Tuning a nanobody against the co-chaperonin GroES

The nanobody covers a mostly beta-stranded patch of the co-chaperonin GroES, taking in the N-terminal strand, the strands beside it and a few adjoining loops. Valines, isoleucines and a tryptophan share this surface with lysines and glutamates. All structures and binding outcomes here are computed rather than measured.

The target sequence is: MATKTNIKPLFDNVLIKPVQAEPKTTGGIYLPENVKEKPQVGEIVAVGTGVYDDKGNLIPMIVKVGQKVLYKKWGGDEYKVGHEEWKLVRQTDILAIVD

The starting nanobody is: QVQLQESGGGLVQAGGSLRLSCAVSGSSVSNNIMGWYRQAPGKQREFVASIFRSGDIEYRDSVKGRFTISRDNAKNTVYLQMNSLKPEDTAVYYCNAIGPDDDDPNGAAIYWGQGTQVTVSS

Residues are numbered sequentially along each chain, not by an antibody scheme. At the start, the binder's CDR3 runs along the target's N-terminal strand, pairing backbone to backbone. CDR1 and CDR2 sit over target K17 and E43, while the framework reaches target H83 and E84. Each candidate is made from the working design, the best so far, and compared with it.

The predicted effect of A108V, in CDR3, is strongly detrimental. The alanine makes a backbone hydrogen bond with target I7 and rests against V45. With valine, no reliable bound structure emerges, so there are no new contacts to inspect. A branched side chain may be too bulky this close to the target.

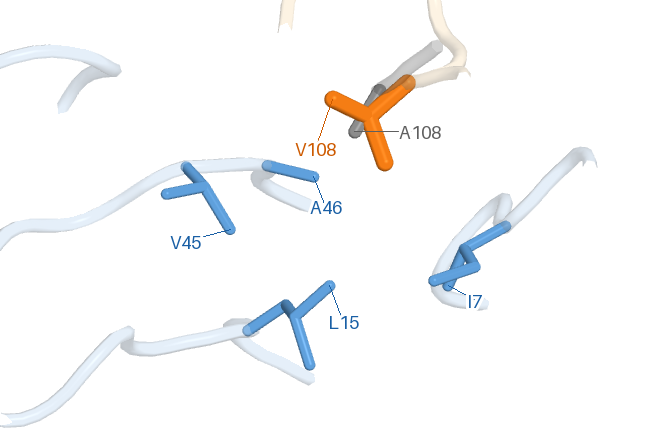
A108V beside target I7, V45 and A46, with the old side chain in gray, the new one in orange and target residues in blue. Dashes in these pictures mark polar contacts in a single prediction; some don't hold up in repeat predictions, and the text doesn't count them.

Carrying N106G, also in CDR3, the binder is expected to attach more firmly. The asparagine lies against target V47 and shares a backbone hydrogen bond with it. Glycine keeps that bond, and the backbone of binder P105 gains one to target K8. Glycine's flexibility may help the loop settle. N106G enters the working design.

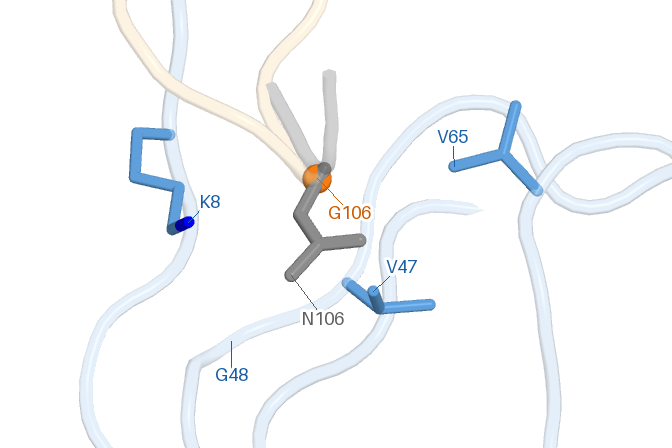
N106G with target K8, V47 and V65.

With E58R in CDR2, predicted affinity improves over the working design. The glutamate touches target V19 and Q20 and hydrogen-bonds to the Q20 backbone. Arginine instead bonds to the backbone of target P18 and forms a salt bridge with E84, suggesting that a positive charge suits this spot. E58R is carried forward.

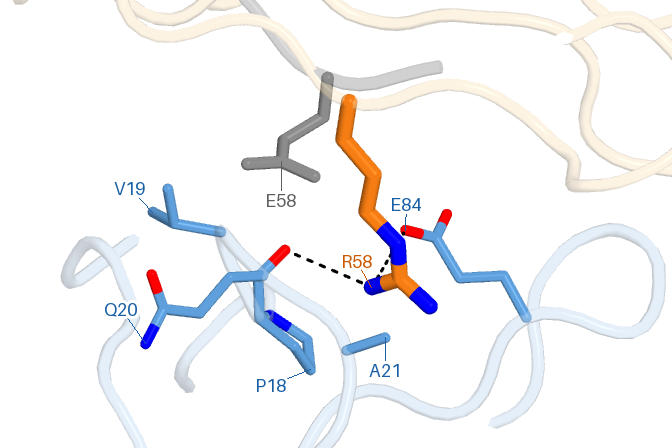
E58R with target P18, V19, Q20 and E84.

If F52N is built into CDR2, the target is predicted to find the binder a much looser partner. The phenylalanine lies across target K17, V19 and E43, whereas the asparagine version cannot be placed with confidence. Lysine and glutamate have greasy stems beneath their charged tips, and a small amide probably cannot cover them as a ring does.

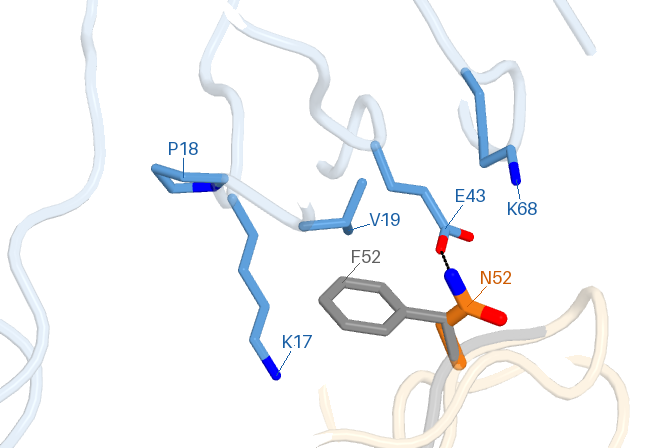
F52N with target K17, V19 and E43.

The candidate combining G106A and I110P in CDR3 is predicted to bind far worse and is dropped. G106 bonds to the backbone of target V47, while I110 bonds to that of T5 and presses against T5 and W86. The new complex is too uncertain to read. Proline lacks the backbone NH used in strand pairing, which makes it a suspect, but the substitutions cannot be separated here.

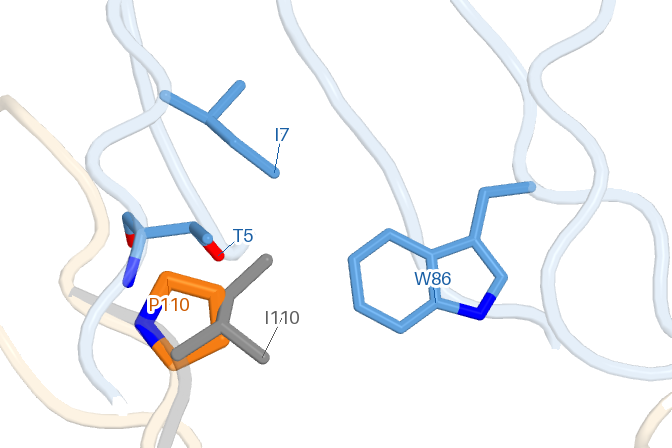
I110P with target T5, I7 and W86.

For G106H, the computed effect on affinity is detrimental. Histidine preserves glycine's backbone bond with target V47 and adds contact with V47 and T49. However, the bond from binder P105 to target K8 disappears. The extra contact may not make up for a less favorable loop shape.

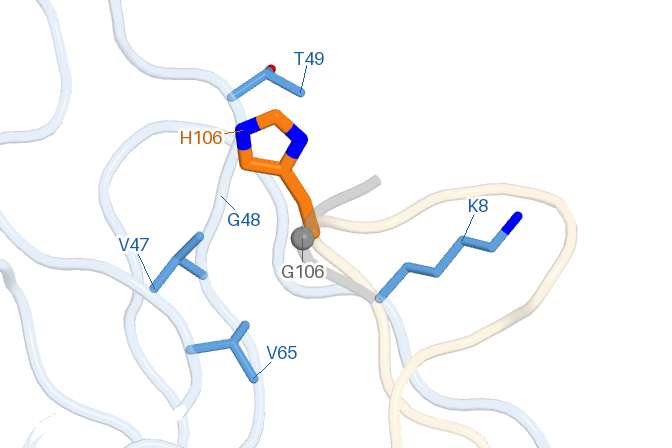
G106H with target K8, V47 and T49.

Carrying G107R in CDR3, the binder is expected to hold on much less firmly. The glycine only grazes the target around I7, K8 and V45 to V47. Arginine hydrogen-bonds to the backbone of target V47, but brings its positive charge up against K8, which loses its links to binder D104 and P105. Crowding and repulsion probably both contribute.

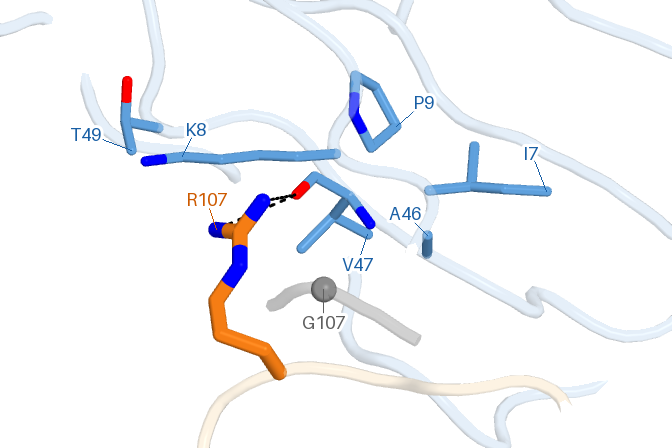
G107R with target K8, A46 and V47.

With I110T, predicted affinity falls far below that of the working design. Threonine retains the backbone bond with target T5 but loses isoleucine's packing against T5 and W86. New salt bridges from binder D101 and D103 to target K4 do not rescue it. The hydrophobic side chain seems to matter in its own right.

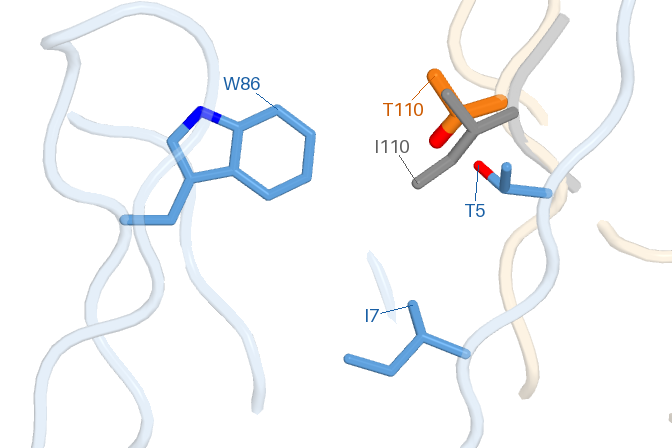
I110T with target T5, I7 and W86.

Engineering in G107S should give the target a looser partner, according to the prediction. Serine leans on target K8, which glycine only brushes, and the contacts show no obvious loss. Since both a small neutral side chain and a large charged one fare worse, this position may need glycine's small size or backbone freedom.

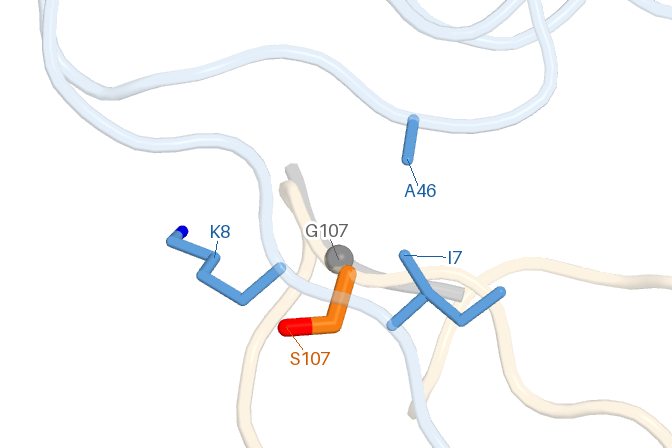
G107S with target I7, K8 and A46.

The candidate pairing S50W in CDR2 with G106W in CDR3 is modelled as a far weaker binder and is set aside. S50 hydrogen-bonds to target K17, and G106 to the backbone of V47. With tryptophan at both, no dependable binding arrangement is found. Either large ring could be obstructing the fit.

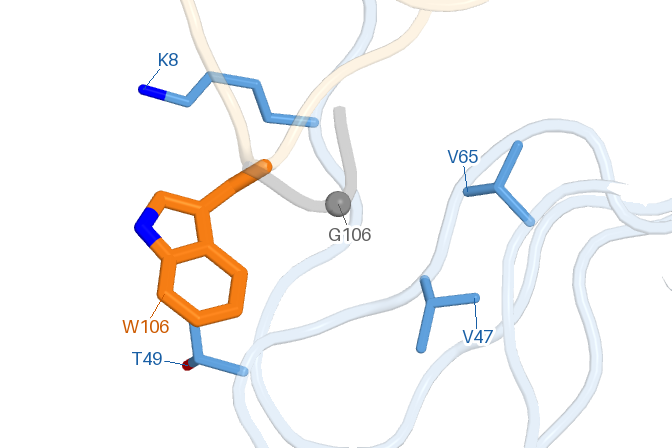
G106W with target K8, V47, T49 and V65.

Together, D104A and I110E in CDR3 have a detrimental effect on predicted affinity. Alanine gives up the aspartate's salt bridge with target K8 and makes no lasting contact. Glutamate keeps the backbone bond with target T5 but loses the packing on T5 and W86, and the framework's contacts with G82 and H83 thin out. Either substitution could contribute, and the contacts do not explain why the setback is milder than with I110T.

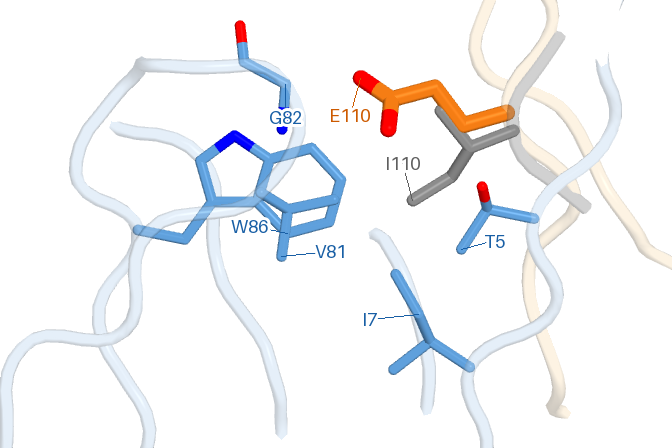
I110E with target T5, G82 and W86.

Carrying I33Y in CDR1 and A108M in CDR3, the binder is predicted to attach far less firmly. I33 normally sits against target K17 and E43, and A108 against V45. Both replacements are larger, and the model offers no trustworthy complex. Crowding at 108 would fit the valine result, though the tyrosine may share the blame.

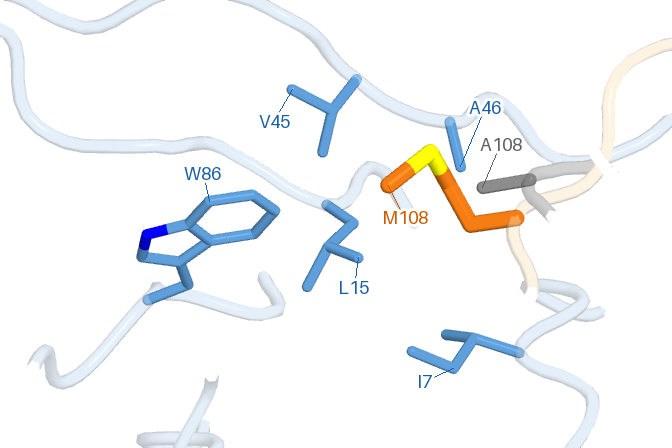
A108M with target I7, V45 and W86.

With I110Y, computed affinity is greatly diminished. Tyrosine keeps the backbone bond and packs against target T5, I7 and V81, but isoleucine's contact with W86 is gone, and binder W112 loses touch with target V81. Threonine, glutamate and tyrosine all miss target W86, which suggests that isoleucine's shape matters along with its greasiness.

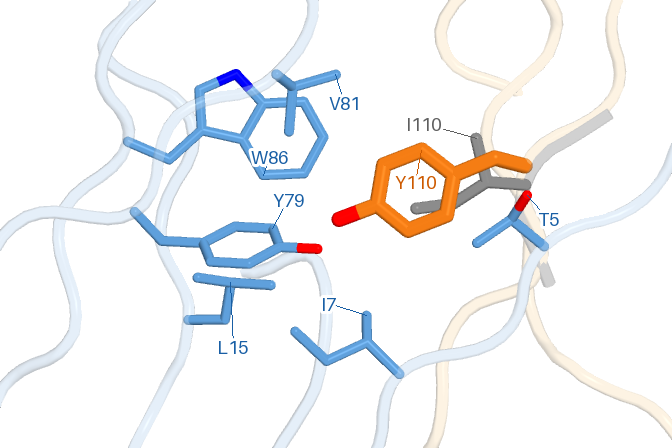
I110Y with target T5, I7, V81 and W86.

If A108V is tried again, now in the current working design, the target is predicted to find it a much looser partner. This time there is a structure to read. Valine keeps alanine's contacts with target I7 and V45 and also touches A46, but binder D104 stops packing on target K8 and P105 loses its bond to it. The added bulk seems to nudge the loop out of place.

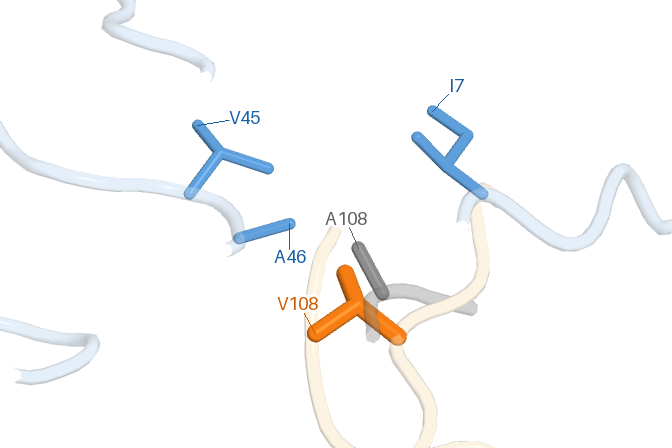
A108V with target I7, V45 and A46.

The G106I candidate is expected to bind worse and is dropped. Isoleucine makes no stable target contact, forfeiting glycine's backbone bond with V47, and binder P105 again lets go of target K8. Asparagine, histidine and isoleucine all trail glycine here, consistent with a loop that prefers no side chain at this point.

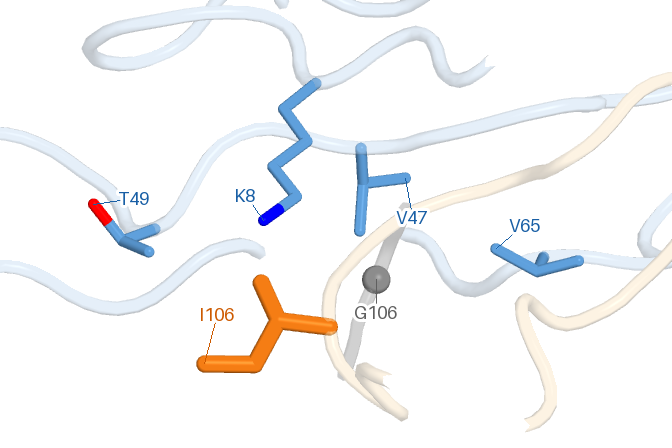
G106I with target K8, V47 and T49.

For S54N in CDR2, essentially no effect on affinity is expected. Serine skims target E43, and asparagine skims K68 instead. Binder Q114 picks up a hydrogen bond to the backbone of target M1, to no clear benefit. Position 54 appears peripheral, and the working design keeps its serine.

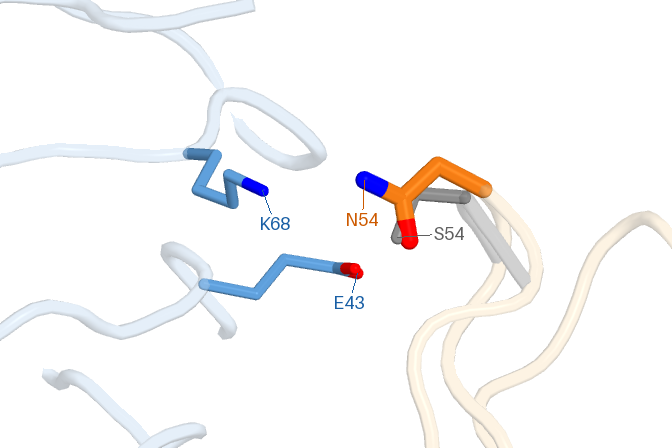
S54N with target E43 and K68.

Carrying R58K in CDR2 and D101Q in CDR3, the binder is predicted to attach more firmly. Lysine reproduces arginine's bond to the backbone of target P18 and its salt bridge with E84. At 101, aspartate's hydrogen bond to target N6 gives way to glutamine lying against N6 and bonding to the I7 backbone. Binder R53 gains a backbone bond to target E43, while P105 loses its bond to K8, so that bond is apparently dispensable. Neither substitution can be credited alone, and both join the working design.

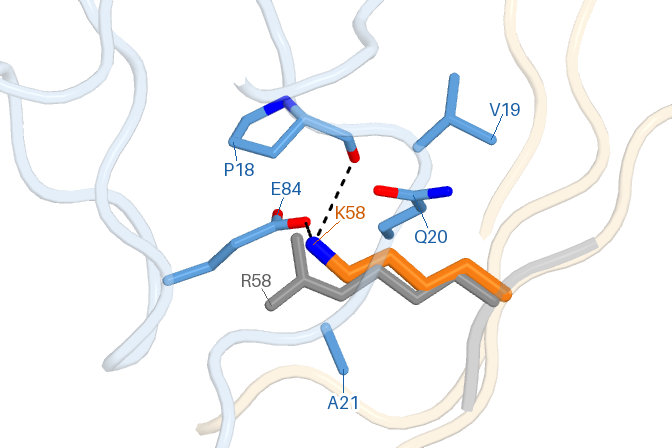
R58K with target P18, Q20 and E84.

With R53I and K58N, both in CDR2, predicted affinity declines. Isoleucine stays in contact with target E43 but loses arginine's salt bridge to it and the contact with G66. Asparagine bonds to the backbone of target P18 and Q20 but gives up the salt bridge with E84. New hydrogen bonds from binder S54 and Y59 do not compensate. The lost charges are a plausible cause, though their shares are unknown.

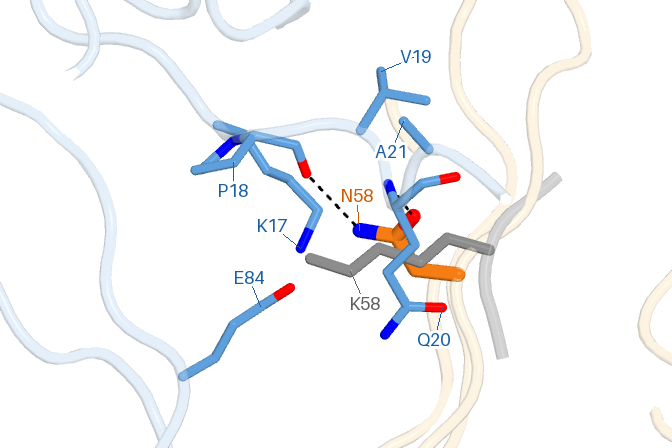
K58N with target P18, Q20 and E84.

If S54D and I110T are introduced together, the target is expected to find the binder a much looser partner. Aspartate forms a salt bridge with target K68 but sits near the like charge of E43, which serine only skims. Threonine again keeps the backbone bond with target T5 and loses W86. I110T alone was already very costly, so this says little about S54D.

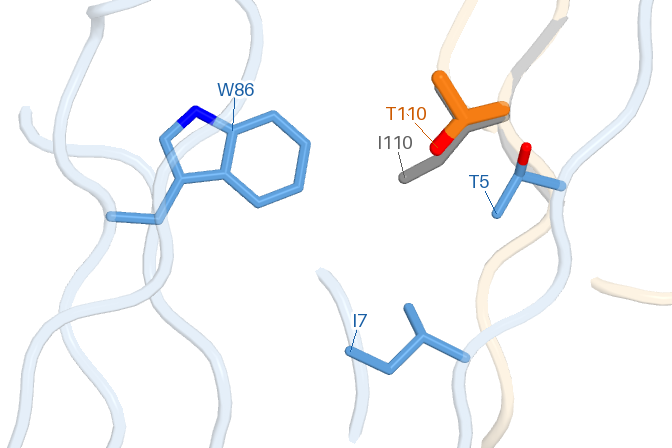
I110T with target T5, I7 and W86.

The best design overall carries N106G, E58K (by way of arginine) and D101Q. It is predicted to bind far better than the starting nanobody, with moderate confidence in the modelled interface.

Its sequence is: QVQLQESGGGLVQAGGSLRLSCAVSGSSVSNNIMGWYRQAPGKQREFVASIFRSGDIKYRDSVKGRFTISRDNAKNTVYLQMNSLKPEDTAVYYCNAIGPQDDDPGGAAIYWGQGTQVTVSS

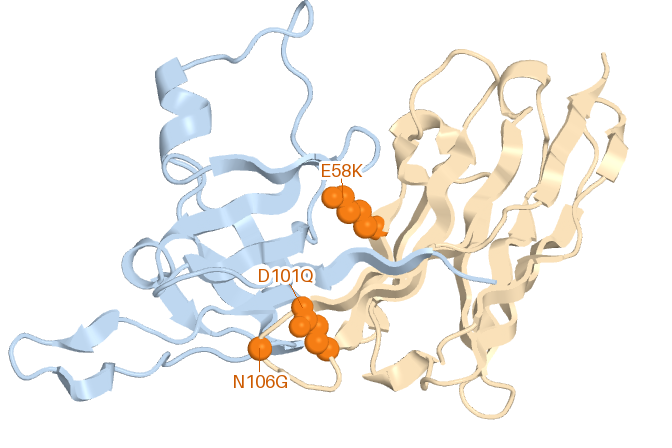
The final complex, with the target in pale blue, the binder in pale orange and side chains that differ from the start as orange spheres.

The predictions favor a CDR3 that lies close along the target, with binder G106, A108, I110 and W112 pairing with the backbone of target V47, I7, T5 and T3. That stretch does best with glycine at 106 and 107, alanine at 108, and isoleucine at 110 against target W86. In CDR2, they favor the phenylalanine at 52, over target K17, V19 and E43, and a long, positive side chain at 58, reaching target E84. R53 facing target E43, D104 facing target K8 and Q101 along target N6 belong to the best design too, though they were changed only in combinations.

The predictions argue against added bulk at 106 to 108, a positive charge crowding target K8, a small polar residue at 52, and polar or oversized replacements at 110. On this surface, extra contacts often fail to make up for a poorer fit.